Scientist: The surface this binder covers on a fungal Cu-Zn superoxide dismutase includes loops with an exposed phenylalanine and aspartate, a strand bearing an arginine, and a leucine-rich helical stretch. The minibinder has 65 residues in two helices.

Target: MVKAVAVLRGDSKVTGTVIFEQESESTPTTITWDISGNDPNAKRGFHIHTFGDNTNGCTSAGPHFNPHNKTHGNRTDETRHVGDLGNIETDAQGNAKGSVTDLLIKLIGPQSVIGRTVVVHAGTDDLGKGGNEESLKTGNAGPRPACGMFPNPPILFLSHPFCHTDLVDLLLGVIGISS

Starting binder: SREELRRYIRDRLERHISDFRVYLQERREYEESGEDDEEQAEYLRNIRGFLIREFREFLRFVASL

Modelled complex:
């Protein structure tokens, strides 16, 4: 079981938390959000972006996380970015609380979203159906009023000491050169 | 375990390579556009710096094992 929490904030009133949980790499990831400060009765784009960098606000997060080089779509579409989670829906008070499971989001393995950024957009994601080129890239979801990075877990899970020879063998294994 | 650590290292290396490719593609698109967009140029510089720092931290971790 791996659990990751992102705290959403930005230059806006939009704040909240997003929690990802995954039992193992082969099981679906559960995504739970509790977000406030949005417009009432609205749909807002909800995506994982590539970079875990907030140094210049939410634009530093870069493009949607797209390791398979596909076009933008809805979370349930076969053709989608891995980071495409559709829209969150706000209630009459501007709050969004919900949960989904997803088959493409991973917390374990090389395509783990840990250390990347979750973004809630100011507009509605057209889910790739907007009829223009931007729809296939961003869903025309607009500005990024709030975002949060998933912090990397502590390396303390790797408590066993290694000798220098083990390090060399490990690096050679990672790049595919067996010694 | 050693196998878990090896897998973690491999996954992190693959991630660094993939993220650099994203940066390089965005940089290529910006250069080919011919547009003078200072915000995009600043973004590209910041991401390059971020990715290099992340990779250096990864190498330091590996060297400390």
């Amino acid at each position: 079981m791996v659990k990751a929490v992102a705290v959403l904030r930005g230059d806006s009133k939009v704040t909240g938390t997003v929690i990802f949980e995954q039992e193992s790499e082969s099981t679906p990831t559960t995504i739970t959000w509790d977000i406030s400060g949005n417009d009432p009765n609205a749909k807002r784009g909800f995506h994982i972006h590539t970079f875990g960098d907030n140094t210049n606000g939410c634009t530093s997060a870069g493009p949607h996380f797209n390791p398979h080089n596909k076009t933008h779509g809805n979370r349930t579409d076969e053709t989608r970015h891995v980071g495409d989670l559709g829209n969150i829906e706000t209630d009459a008070q501007g709050n969004a609380k919900g949960s989904v499971t997803d088959l493409l989001i991973k917390l374990i393995g090389p395509q783990s979203v840990i250390g990347r950024t979750v973004v809630v957009h100011a507009g509605t994601d057209d889910l790739g159906k907007g009829g223009n080129e931007e729809s296939l890239k961003t869903g025309n979801a607009g500005p990024r009023p709030a975002c949060g990075m998933f912090p990397n877990p502590p390396i303390l899970f790797l408590s066993h000491p290694f000798c220098h020879t083990d390090l060399v063998d490990l690096l050679l294994g990672v790049i595919g050169i067996s010694s | 375990s050693r196998e878990e650590l090896r897998r973690y290292i491999r996954d992190r290396l693959e991630r660094h390579i993939s993220d650099f490719r994203v940066y390089l593609q965005e940089r290529r698109e910006y250069e080919e556009s011919g547009e003078d967009d200072e915000e995009q140029a600043e973004y590209l510089r910041n991401i390059r710096g971020f990715l290099i720092r992340e990779f250096r931290e990864f190498l330091r971790f590996v060297a400390s094992l």

Colleague: All the structures and binding outcomes here are computed from modelled interfaces, and none is measured. Each design is compared with the baseline, the best binder so far.

Scientist: Binder Arg21, in helix 1, has no steady contact with the target. What is the verdict on Arg21Lys?

Colleague: Neutral, by prediction. Lysine makes no steady contact either and keeps the positive charge, which probably explains it. The starting binder stays the baseline.

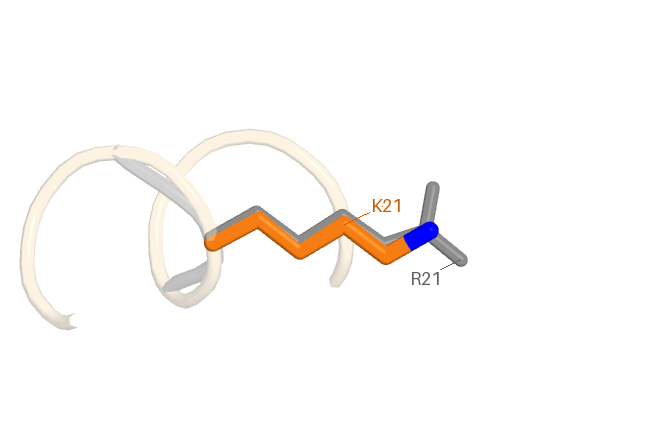
Arg21Lys is shown with the old side chain gray and the new one orange; target residues, blue in close-ups, are too distant to appear. These views use one predicted model apiece and draw its polar contacts as dashes; the discussion ignores those that don't recur across predictions.

Scientist: In helix 2, Ile47 rests against target Phe51, Asp53 and Ser60. Is Ile47Lys worse at binding than the baseline?

Colleague: No, it's predicted to be better, and it becomes the baseline. Lysine keeps the Phe51 contact, forms a salt bridge with Asp53 and hydrogen-bonds to the Ser60 backbone. Its hydrocarbon stem and charged tip seem to suit this mixed surface, although binder Tyr43 loses target Ser60 and binder Phe50 loses target Gly52.

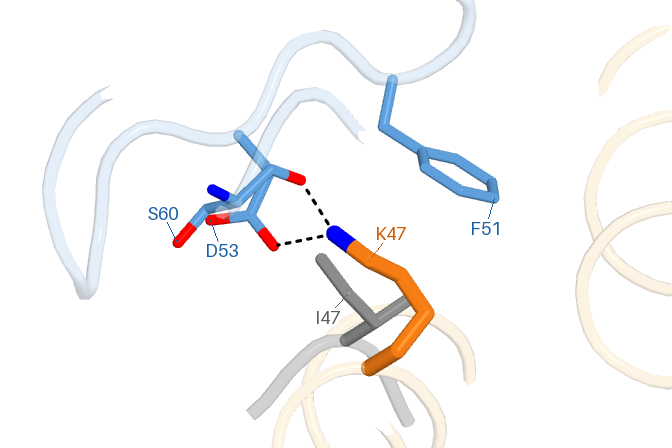
Ile47Lys is shown with target Phe51, Asp53 and Ser60.

Scientist: Lys47Phe replaces that lysine, with its salt bridge and hydrogen bond. Is it a gain, a loss or neutral?

Colleague: A large predicted loss, with no reliable placement of the binder. A ring can make neither polar bond, and its bulk may fit poorly against the loop. Lys47 stays.

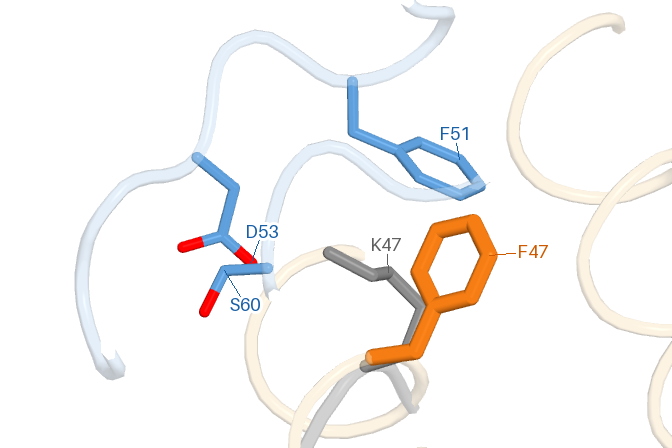
Lys47Phe is overlaid on the earlier pose beside target Phe51, Asp53 and Ser60.

Scientist: Tyr43, a turn away in helix 2, touches target Gly62. Is binding preserved with Tyr43Leu?

Colleague: No, predicted binding is sharply reduced, and the model finds no convincing complex. A flat ring may lie against this loop in a way branched leucine cannot, though that modest contact hardly explains so large an effect.

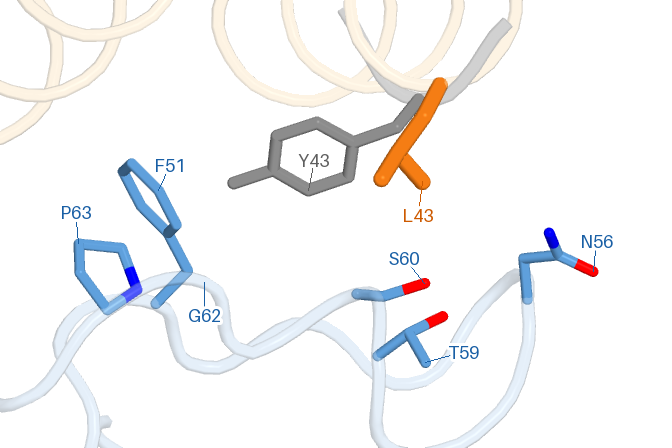
Tyr43Leu is overlaid on the earlier pose near target Phe51, Ser60, Gly62 and Pro63.

Scientist: Binder Arg21 still has no steady partner. I'm curious whether Arg21Lys, now alongside Lys47, leaves the target more firmly bound.

Colleague: No, about as firmly in the model. Lys21 finds no partner, while the binder shifts, its Arg2 losing a salt bridge to target Asp166 and its Arg6 leaving target Leu170. Those contacts may matter little. The baseline keeps Arg21.

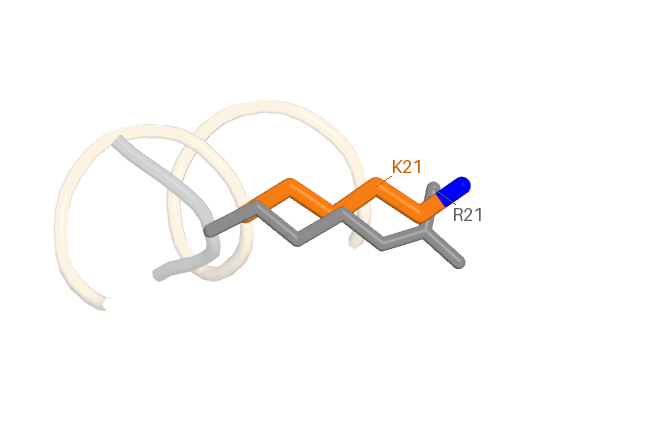
Arg21Lys is shown with no target residue near enough to draw.

Scientist: Asp19, in helix 1, lies against target Phe51 and forms a salt bridge with target Arg116. With Asp19Phe, would the binder hold on more firmly?

Colleague: No, far less firmly by prediction, and its position becomes uncertain. Phenylalanine offers Arg116 no hydrogen-bond acceptor and may crowd the site.

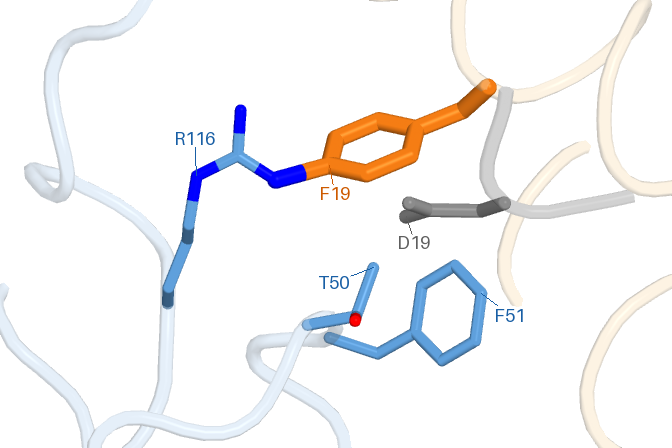
Asp19Phe is shown with target Thr50, Phe51 and Arg116.

Scientist: Tyr8, in helix 1, leans on target Leu158. What is the verdict on Tyr8Phe?

Colleague: Neutral in the prediction, so Tyr8 stays. The binder shifts, Phe8 has no steady contact, and binder Leu13 leaves target Val174. The tyrosine hydroxyl appears dispensable.

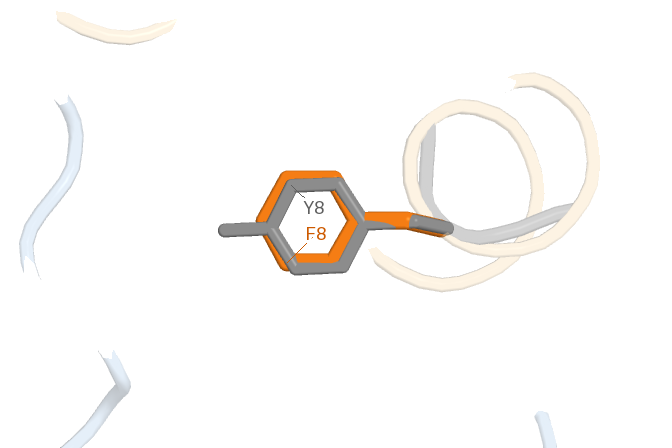
Tyr8Phe is shown with the old binder overlaid on the new pose and no target residue nearby.

Scientist: In the baseline, Leu13 of helix 1 meets target Val174. Does Leu13Phe bind worse?

Colleague: No, the two are computed to be comparable. The ring reaches target Ile175 as well as Val174, but leucine may already cover enough of this nonpolar patch. The edit isn't kept.

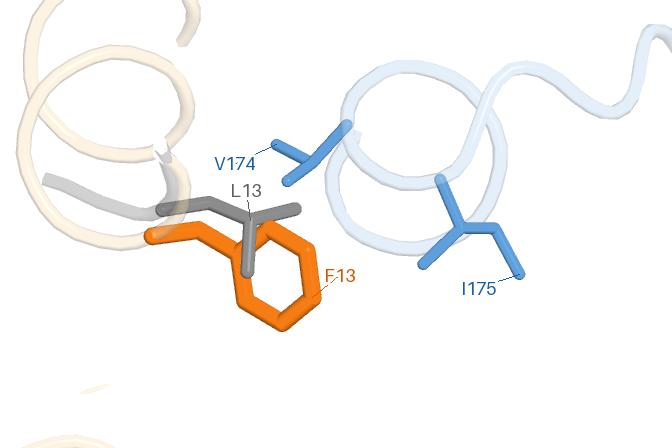
Leu13Phe is shown with target Val174 and Ile175.

Scientist: Asp19Val changes the binder's aspartate beside target Phe51 and Arg116. Gain, loss or neutral?

Colleague: A heavy predicted loss, with no trustworthy bound arrangement. Valine is small, so bulk alone seems an unlikely cause. Like phenylalanine, it takes away a polar partner for Arg116.

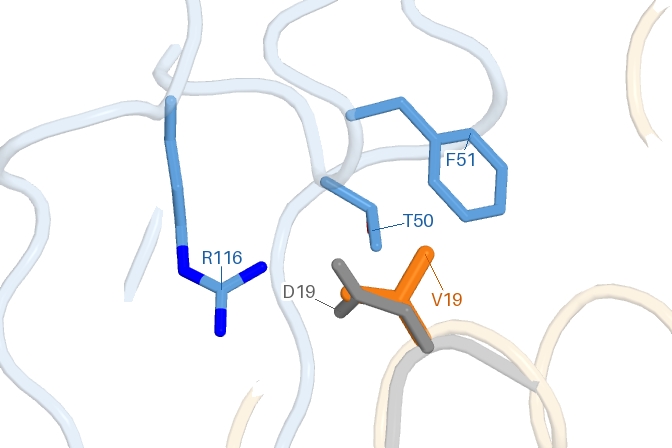
Asp19Val is overlaid on the earlier pose beside target Thr50, Phe51 and Arg116.

Scientist: Asp19Asn turns that same aspartate, paired with target Arg116, into an uncharged amide. Is binding preserved?

Colleague: Preserved and improved, the model predicts, so Asn19 joins Lys47 in the baseline. Asparagine still touches target Phe51 and hydrogen-bonds to Arg116, suggesting that the site needs a compact polar group and can do without the charge. Elsewhere, binder Phe50 gains target Thr55, binder Asp11 leaves target Pro110, and binder Arg15 no longer touches target Gly115 or holds its charge near Arg116. Easing that repulsion may also help.

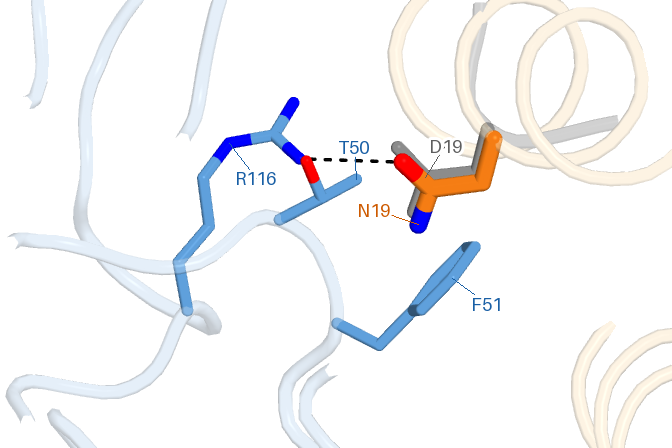
Asp19Asn is shown with target Thr50, Phe51 and Arg116.

Scientist: Binder Leu13 still sits against target Val174. I wonder whether Leu13Glu leaves the target more firmly bound.

Colleague: No, much less firmly in the prediction, and no dependable complex emerges. Leucine and phenylalanine both suit this nonpolar spot, whereas burying a carboxylate there probably strips away its water without supplying a partner.

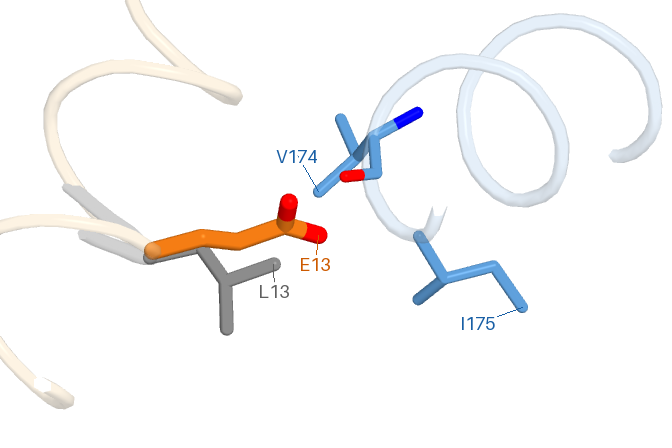
Leu13Glu is overlaid on the earlier pose beside target Val174 and Ile175.

Scientist: Glu26, late in helix 1, touches target Pro63. Would Glu26Lys give a firmer hold?

Colleague: No, the predicted hold is far weaker. Lysine still touches Pro63, but the binder shifts and its Val22 loses that proline. Reversing the charge may disturb how the helix sits, though the contacts don't show why.

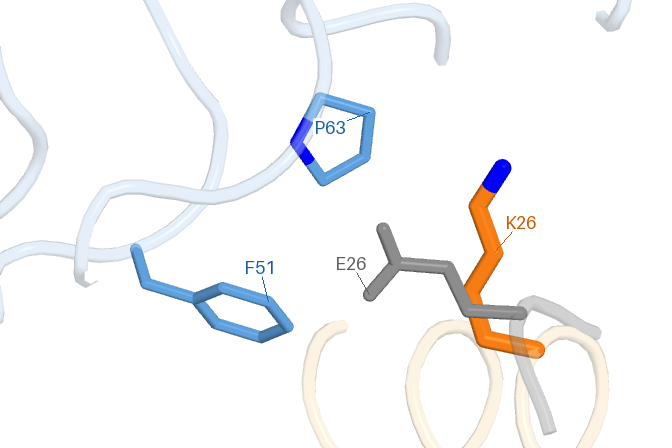
Glu26Lys is shown with target Phe51 and Pro63.

Scientist: Arg2, at the start of helix 1, forms a salt bridge with target Asp166. What is the verdict on Arg2Glu?

Colleague: Neutral, as modelled, and Arg2 stays. Glutamate touches Asp166 despite their like charges. Perhaps water screens the charges at this end of the helix, so neither attraction nor repulsion counts for much.

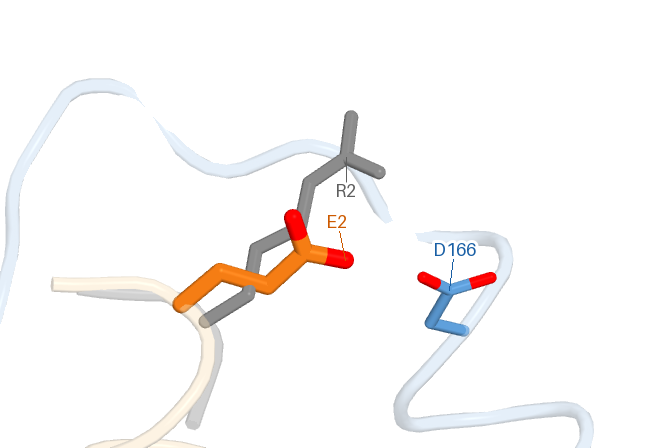
Arg2Glu is shown with target Asp166.

Scientist: In this baseline, binder Tyr43 only grazes target Phe51, Thr59, Ser60, Gly62 and Pro63. Is Tyr43Gly worse at binding?

Colleague: Yes, far worse by prediction, with no clear placement on the target. Glycine can destabilize a helix, but helix-friendly leucine also fares badly here, so the missing tyrosine side chain is the likelier common cause. Such light contacts leave its role unexplained.

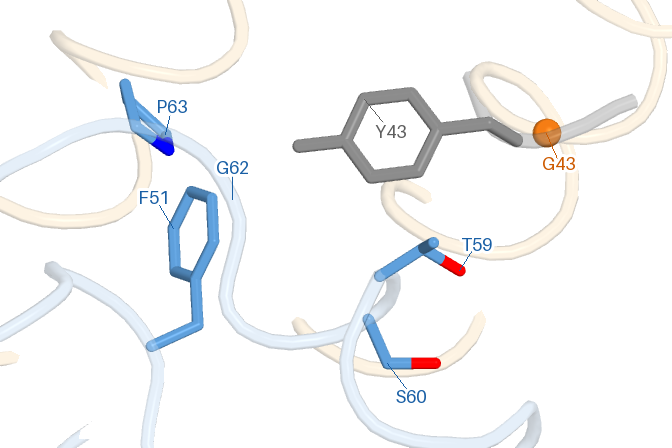
Tyr43Gly is overlaid on the earlier pose near target Phe51, Thr59, Ser60, Gly62 and Pro63.

Scientist: Arg6, in helix 1, lies against target Leu170. Would you label Arg6His a gain, a loss or neutral?

Colleague: Neutral for predicted binding. The binder shifts and histidine has no steady contact, again suggesting that this position contributes little. The baseline is unchanged.

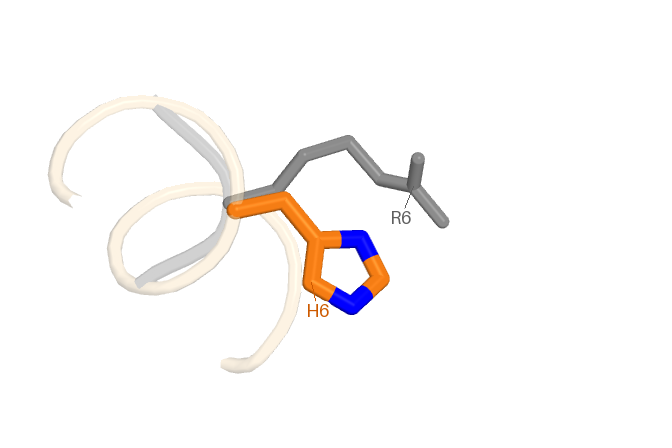
Arg6His is shown with the old binder overlaid on the new pose and no target residue nearby.

Scientist: Arg15, midway along helix 1, rests on target Arg116 and hydrogen-bonds to target Asn152 and the backbone of target Ile114. Is binding preserved with Arg15Phe?

Colleague: Preserved and improved in the prediction, making this the baseline. The ring lies against target Gly115 and Arg116, while binder Arg12 takes over the hydrogen bonds to Ile114 and Asn152. Binder Asp11 regains target Pro110, and binder Phe50 loses target Thr55. An uncharged ring is plausibly a better neighbour for Arg116, especially with the polar bonds supplied from elsewhere.

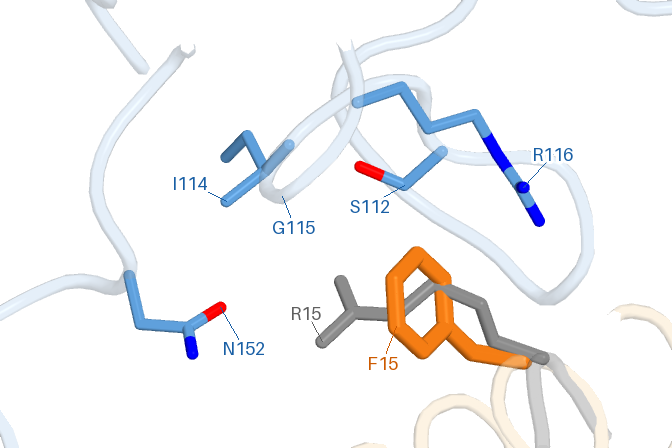
Arg15Phe is shown with target Ser112, Ile114, Gly115, Arg116 and Asn152.

Scientist: Which design is best overall?

Colleague: The one carrying Ile47Lys, Asp19Asn and Arg15Phe. It is predicted to bind far better than the starting binder, and its interface is modelled with confidence.

Final binder: SREELRRYIRDRLEFHISNFRVYLQERREYEESGEDDEEQAEYLRNKRGFLIREFREFLRFVASL

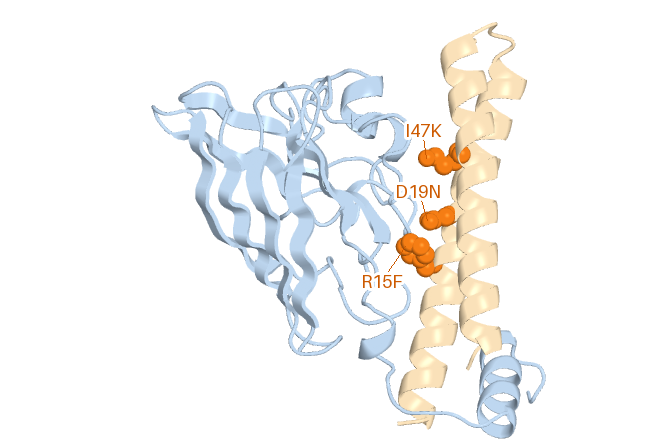
The final complex is shown with the target pale blue, the binder pale orange, and the side chains from Arg15Phe, Asp19Asn and Ile47Lys as orange spheres.

Scientist: What does this target want from a binder?

Colleague: The predictions favor matching the chemistry around target Phe51, Asp53 and Arg116. That means lysine at binder position 47 to reach Asp53, a compact hydrogen-bonding residue at 19, preferably asparagine, and an aromatic ring at 15, with binder Arg12 supplying nearby hydrogen bonds. They also favor keeping the binder's Tyr43 and Glu26, and a hydrophobic residue at 13 against target Val174. Binder Val22, Phe50, Leu51, Phe61 and Val62 add nonpolar packing, though no edit tests them, while positions 2, 6, 8 and 21 tolerate the substitutions tried.

The predictions argue against phenylalanine at 47, nonpolar residues at 19, a negative charge at 13, lysine at 26, and trading the tyrosine at 43 for leucine or glycine.